Researcher: The target is a SprT-like domain-containing protein from the Patescibacteria group: MVSSAKNYQRSNRITAVKLPLGDTAISHARNLLTLKDLGQRQTLGQSLLDELCDAAAIDIVNVKVSDTQQYHRRRGGRVVFKQYGYYRPRSRYIYIQNRTAVRGQVLAAKTFLDTLLHEWLHHYDTLKLGLNSIHTAGFYHRLKHLKMKLGIS

The starting design is a 68-residue minibinder: QLIEQWRFVVEKEDGTSAIIEVSTGMTRAQIYAKVKKAVRKVLGPGASEKEIDDLSDETLAKIMAIIQ

This is the structural model for those sequences.
């Protein structure tokens, strides 16, 4: 088992992703910035992740986009807790929530795409880099680099 | 070696929100620190320490029930 200190240091040393991205991945990301529909996000989100996995030469990961609304009693009208996403490396599975916690409104397209790429980067860290993919400064540098390569800032 | 990842949100009716990111292997204390930081952001500077602690304890309990 790699020590947590060694894992932390290695995660911070790697500030970029090695992804030879083509026009298809860039186009998918751009189109996702305009979509709100569950079915379109499900289909195009999966297509983008397939392009990313191919570029990284790692196993595909399946994404589920959920439109499930949590039922909440009013809790003094203040604050709501919700699970927005998760990544399960053993089953190659990513879950993304399509709606906000309090009002149940469809997520803004940028928020959806940010969440999708955040979860995929855990997959990249795990399978490509052999890291325990914790949230280090390096993780966020790699995420920023991924977004830059996709042309979305 | 396989690390599960969870992304949680705490959100107010006005849309103010904060993300809590949790990974397999984080201690309860580490998770609580992240929870408390998120709760402070959402409740804002006018919140009492009691409000922050109460919501943080509740949020932590929900997270622990999910990730165990």
């Amino acid at each position: 088992m790699v020590s947590s200190a060694k894992n932390y240091q290695r995660s911070n040393r790697i500030t970029a992703v090695k992804l030879p991205l083509g026009d298809t991945a860039i186009s998918h990301a751009r189109n996702l910035l305009t979509l709100k529909d569950l079915g379109q996000r499900q289909t195009l989100g999966q297509s983008l992740l397939d392009e990313l996995c191919d570029a990284a030469a790692i196993d595909i990961v399946n994404v589920k986009v959920s439109d499930t609304q949590q039922y909440h009693r009013r809790r003094g009208g203040r604050v709501v807790f919700k699970q927005y996403g998760y990544y399960r490396p053993r089953s190659r599975y990513i879950y993304i929530q399509n709606r906000t916690a309090v009002r149940g409104q469809v997520l803004a397209a940028k928020t959806f795409l940010d969440t999708l790429l955040h979860e995929w980067l855990h997959h990249y860290d795990t399978l490509k880099l052999g890291l325990n993919s914790i949230h280090t400064a390096g993780f966020y540098h790699r995420l920023k680099h991924l977004k830059m390569k996709l042309g979305i800032s | 070696q396989l690390i599960e990842q969870w992304r949680f949100v705490v959100e107010k009716e006005d849309g103010t929100s904060a993300i809590i990111e949790v990974s397999t292997g984080m201690t309860r204390a580490q998770i609580y620190a992240k929870v408390k930081k998120a709760v402070r952001k959402v409740l804002g500077p006018g919140a009492s320490e009691k409000e922050i602690d109460d919501l943080s304890d509740e949020t932590l309990a929900k997270i622990m029930a999910i990730i165990q």

How does it sit?

Modeller: The structures and outcomes here are all computed predictions, unverified by measurement. The binder's first strand pairs with a target strand running from Val79 to Arg88, through backbone hydrogen bonds. The binder's second helix covers target Val79 and Phe81, and its second strand passes target His135.

Researcher: In the first round, would Ser23Trp improve on the starting design?

Modeller: No, it is predicted to be a lateral change. On the binder's second strand, serine only grazes target Ser133, Ile134 and His135. Tryptophan rests against the latter two, and binder Glu21 gains a hydrogen bond to target His135, but this extra contact apparently adds little. Ser23 stays.

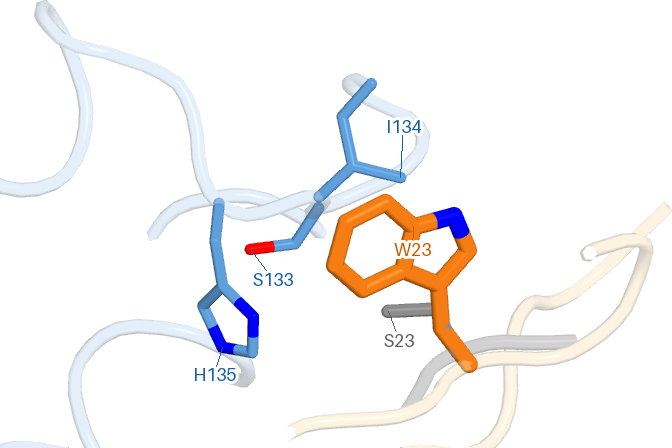
Ser23Trp, with the old side chain in gray, the new one in orange, and target Ser133, Ile134 and His135 in blue. In every panel, a dashed line is a polar contact in that particular model; some don't hold up in repeat predictions, and the text doesn't count them.

Researcher: After Phe8Ile, how well does the binder bind?

Modeller: Probably less well than before. Binder Phe8, on the first strand, lies against target Phe81 and Gln83. With isoleucine, no reliable bound arrangement emerges, which suggests that a smaller, branched side chain cannot replace the flat aromatic ring.

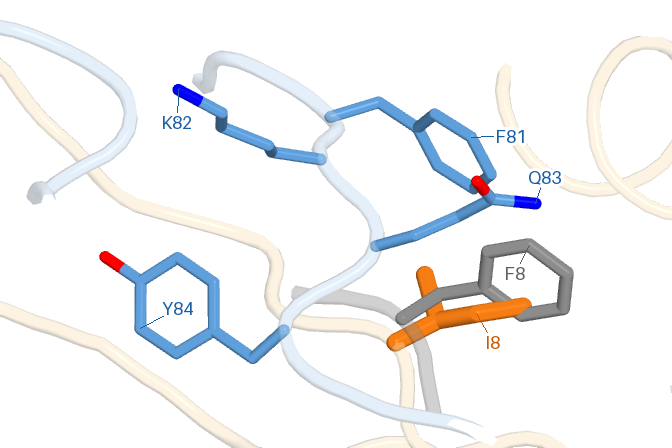
Phe8Ile beside target Phe81 and Gln83.

Researcher: Is Arg7Asn good or bad for binding?

Modeller: Bad, by the prediction. Binder Arg7 pairs its backbone with target Tyr84 and Gly85, and both touches and hydrogen-bonds to target His118. The variant's placement is uncertain; asparagine may be too short to reach that helix.

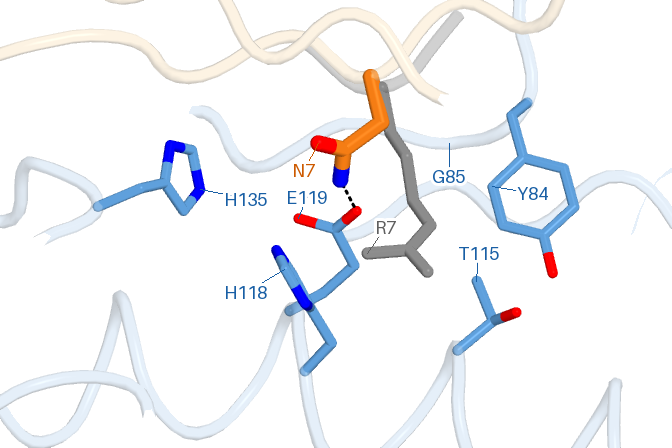
Arg7Asn with target Tyr84, Gly85 and His118.

Researcher: Does Glu58Ser damage binding?

Modeller: It doesn't; predicted binding is stable. Glu58, on the binder's second helix, only brushes target Arg75, and serine makes no lasting contact. The charge seems dispensable, but removing it brings no gain, so Glu58 stays.

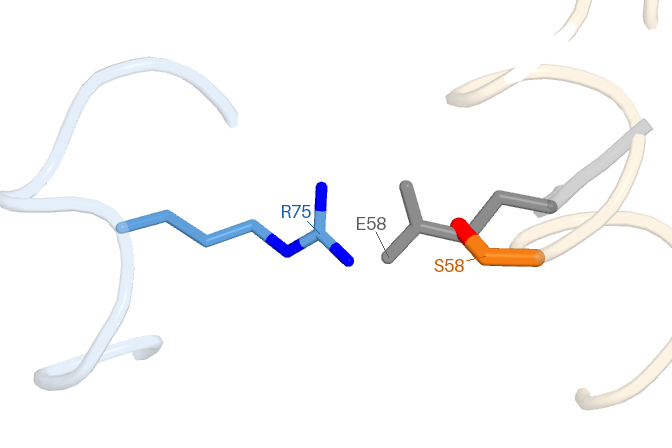
Glu58Ser near target Arg75.

Researcher: Does Val9Glu raise binding?

Modeller: It doesn't; it lowers modelled binding. Binder Val9 sits in the paired strand, bonding to the backbone of target Lys82 and nestling against that residue and Tyr84. The glutamate variant has no dependable fit, perhaps because a charge is costly to shield from water here, even beside a lysine.

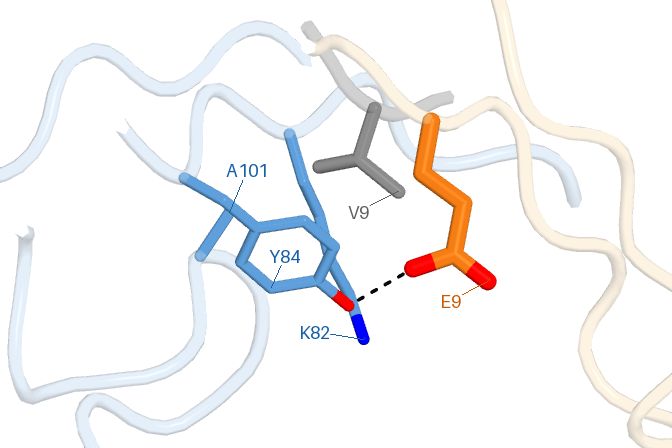
Val9Glu with target Lys82, Tyr84 and Ala101.

Researcher: If the binder carried Gln5Lys, would binding get stronger?

Modeller: No, it is expected to weaken greatly. Early in the binder's first strand, Gln5 pairs with target Tyr87, leans on that ring and target His122, and hydrogen-bonds to the backbone of target Ser133. Lysine leaves the complex unresolved. This niche probably favors a neutral amide, which can both donate and accept hydrogen bonds.

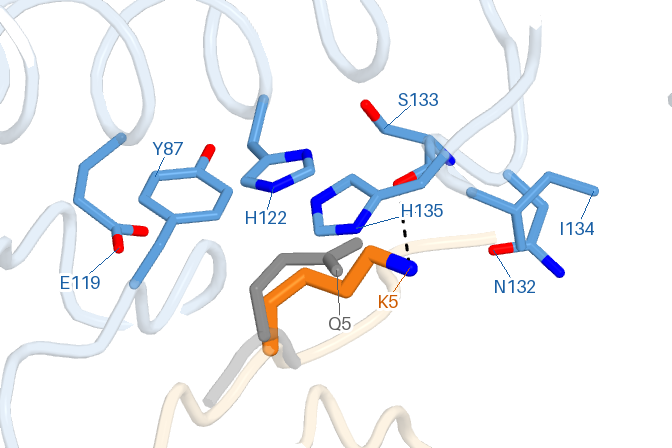
Gln5Lys among target Tyr87, His122 and Ser133.

Researcher: Would swapping the best design so far for the Thr59Arg variant be an improvement?

Modeller: No, a predicted setback. Thr59, on the binder's second helix, meets target Phe81. The arginine variant cannot be placed reliably, and its charge plausibly suits this nonpolar patch poorly.

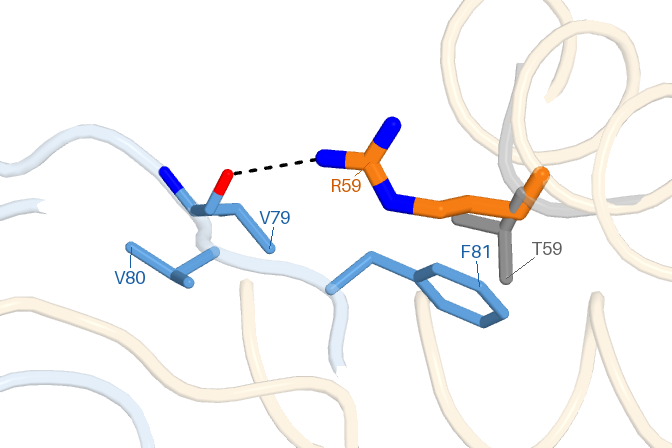
Thr59Arg beside target Val79, Val80 and Phe81.

Researcher: How well does it bind after Ile63Lys?

Modeller: Probably far less well. Binder Ile63, a turn further along that helix, also touches target Phe81. Lysine yields no convincing complex, likely because it puts a charge where hydrophobic packing is needed.

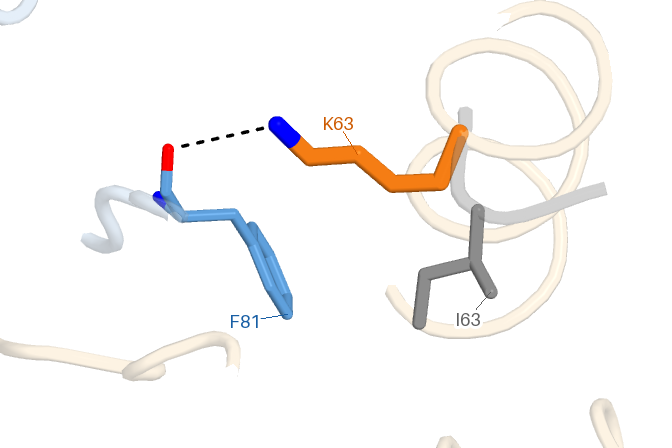
Ile63Lys beside target Phe81.

Researcher: Good or bad for binding: Glu11His?

Modeller: Bad, as modelled. Binder Glu11 pairs with target Val80, hydrogen-bonds to target Tyr84 and the Ala101 backbone, and lies against target Ala101 and Val102. With histidine the docking is uncertain; its ring presumably cannot reproduce the carboxylate's bonds. The starting design remains the best so far.

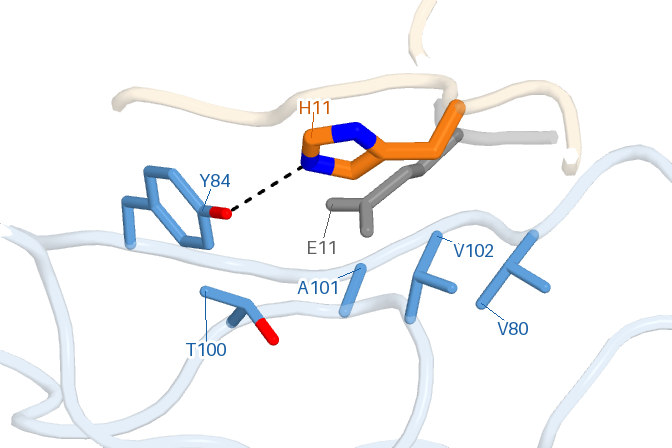
Glu11His with target Val80, Tyr84, Ala101 and Val102.

Researcher: Does Glu21Asp harm binding?

Modeller: It doesn't; predicted binding improves, and Asp21 is carried forward. On the binder's second strand, glutamate hydrogen-bonds to target His118 and Tyr140. The shorter aspartate gives up those bonds but still touches target His135. Meanwhile, binder Gln5 gains a hydrogen bond to target His122, and binder Arg7 gains one to target Thr115 and a salt bridge with target Asp114. The shorter acid may let its neighbors settle better.

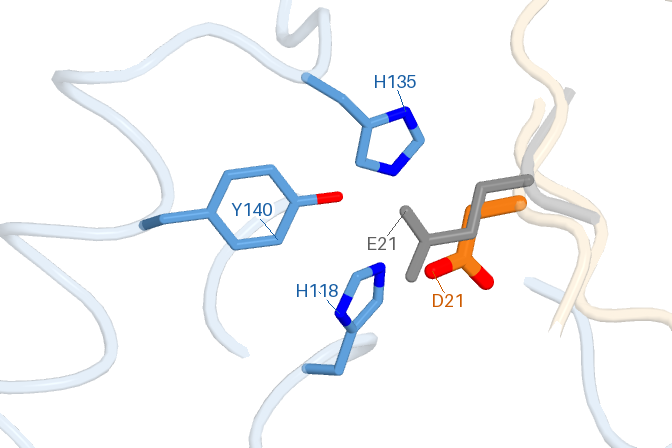
Glu21Asp with target His118, His135 and Tyr140.

Researcher: On that new background, does Thr59Tyr raise binding?

Modeller: It doesn't; computed binding is flat, so Thr59 stays. Tyrosine keeps the contact with target Phe81 and reaches target Val79, hydrogen-bonding to its backbone. Binder Glu11 also gains a bond to the backbone of target Val102. However, binder Val10 and Lys12 lose their packing with target Val79, as does binder Ile66 with target Phe81. A large uncharged residue seems to fit, with gains and losses cancelling.

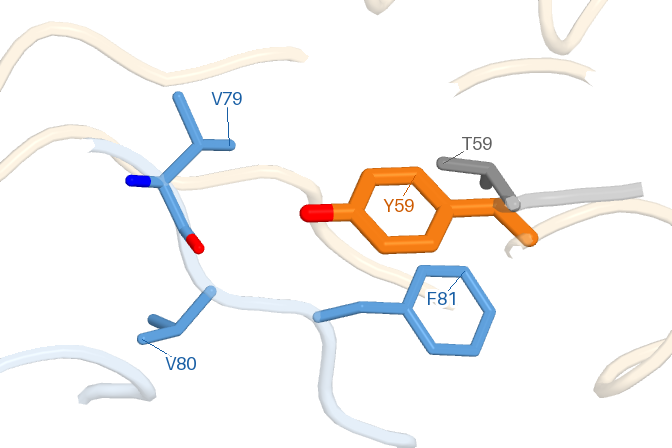
Thr59Tyr beside target Val79, Val80 and Phe81.

Researcher: With Val22Gln, would binding get stronger?

Modeller: No, it is predicted to weaken sharply. Val22, on the binder's second strand, hardly reaches target His135, so its contacts don't explain why the variant lacks a trustworthy placement. Valine may instead support the binder's own fold.

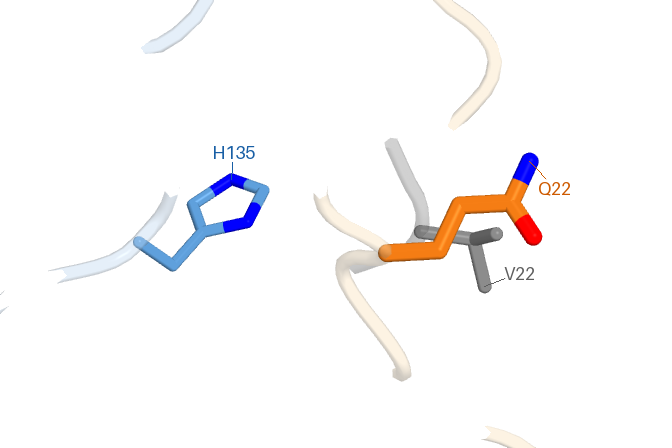
Val22Gln, laid onto the earlier design's pose, near target His135.

Researcher: Would the Arg7Glu variant improve on the best design so far?

Modeller: No, a large predicted setback. Binder Arg7 now forms a salt bridge with target Asp114 and hydrogen bonds with target Thr115 and His118. Glutamate gives no settled complex. Like asparagine it lacks arginine's reach, and its negative charge may also be repelled by target Asp114.

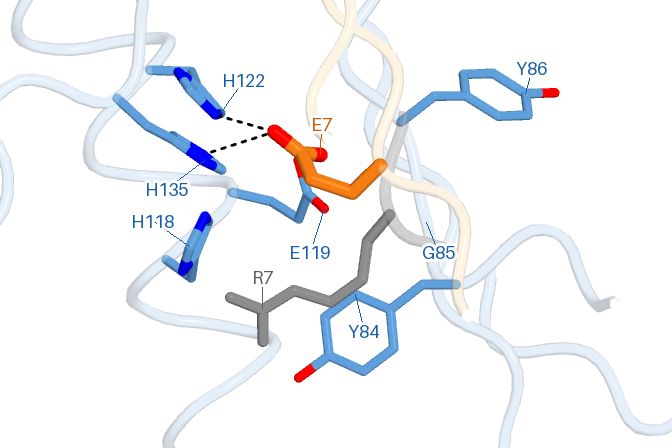
Arg7Glu with target Tyr84, Gly85, His118 and Glu119.

Researcher: After Val9Trp, how well does the binder bind?

Modeller: Probably much less well. Tryptophan keeps valine's backbone pairing with target Lys82 and its contact with target Tyr84, and adds target Thr111, so the contacts alone don't account for the drop. Together with the glutamate round, this suggests a need for something both small and nonpolar.

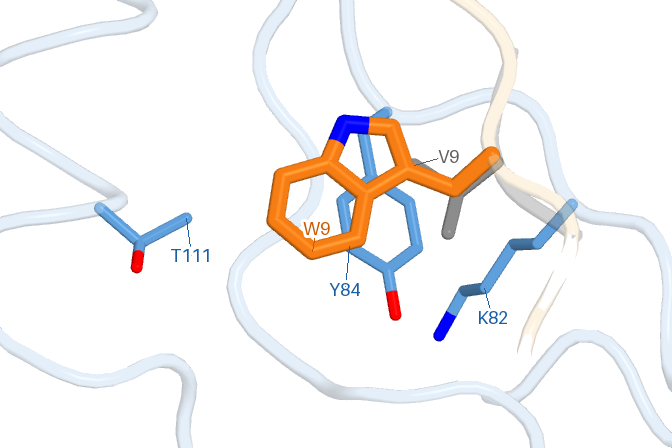
Val9Trp with target Lys82, Tyr84 and Thr111.

Researcher: Is Met26Glu good or bad for binding?

Modeller: Neither, in the prediction. Met26 sits in a binder loop with no persistent target contact, and glutamate only skims target His135. Binder Ser23 picks up contact with target Ile134 and a hydrogen bond to the backbone of target Ser133, but again this edge seems to matter little. Met26 stays.

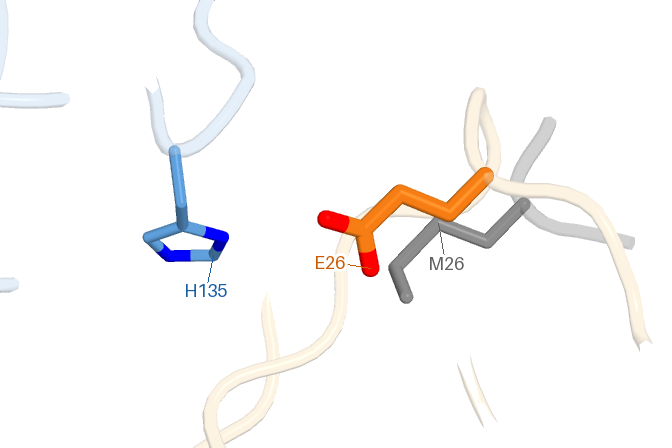
Met26Glu near target His135.

Researcher: Does Trp6His damage binding?

Modeller: It doesn't; modelled binding improves, and His6 joins Asp21 in the best design so far. In the binder's paired strand, either ring rests on target Tyr86, but histidine adds a hydrogen bond to target Gln83. That bond may outweigh what is lost: binder Ile3's packing with target Asn132, binder Arg7's with target Gly85, and binder Gln5's hydrogen bond to target His122.

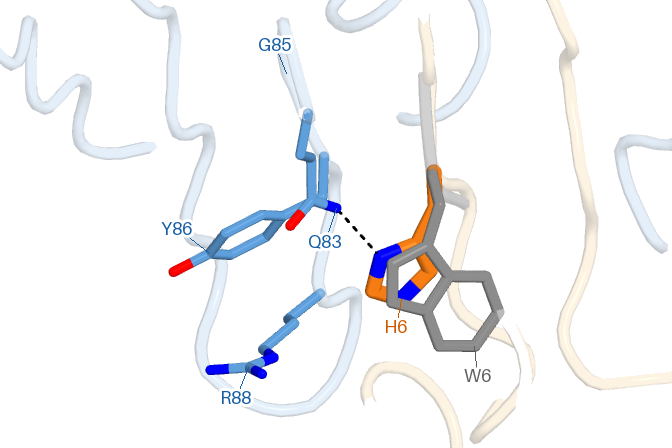
Trp6His with target Gln83 and Tyr86.

Researcher: Does Ile3Tyr raise binding?

Modeller: It does, according to the prediction, and the substitution is kept. In the loop before the binder's first strand, Ile3 now only brushes target Pro89 and Asn132. Tyrosine settles against that asparagine, probably because its longer, flat side chain spans the gap.

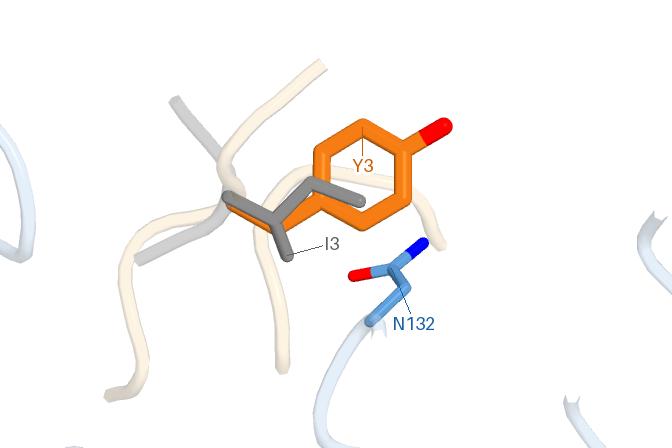
Ile3Tyr beside target Asn132.

Researcher: Which design is best overall?

Modeller: The one carrying Ile3Tyr, Trp6His and Glu21Asp, which is predicted to bind far better than the start: QLYEQHRFVVEKEDGTSAIIDVSTGMTRAQIYAKVKKAVRKVLGPGASEKEIDDLSDETLAKIMAIIQ

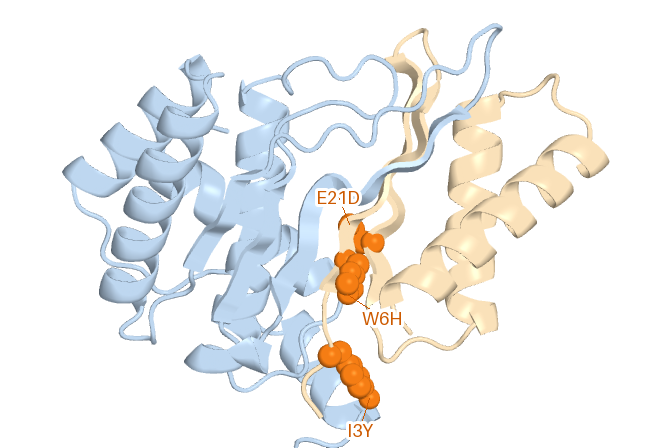
The whole final complex, with the target in pale blue, the binder in pale orange, and the Ile3Tyr, Trp6His and Glu21Asp side chains as orange spheres.

Researcher: What does this target want from a binder?

Modeller: The predictions favor a strand paired with the target's own through the backbones of binder positions 5, 7, 9 and 11. Their preferred side chains are a neutral amide at 5, a long, positive arginine at 7, a small nonpolar residue at 9 and a hydrogen-bonding glutamate at 11. Around target Phe81, they favor an aromatic ring at binder position 8, a hydrophobic residue at 63 and an uncharged one at 59.

They also favor tyrosine at binder position 3 to reach target Asn132, a compact polar ring at 6 to bond with target Gln83, and a short acid at 21 beside target His135. Valine is worth keeping at 22, while the substitutions tried at 23, 26 and 58 make little difference.

The predictions argue against putting charge on the nonpolar contacts, shortening binder Arg7 or reversing its charge, and adding bulk at position 9. Extra contact alone does not reliably improve predicted binding.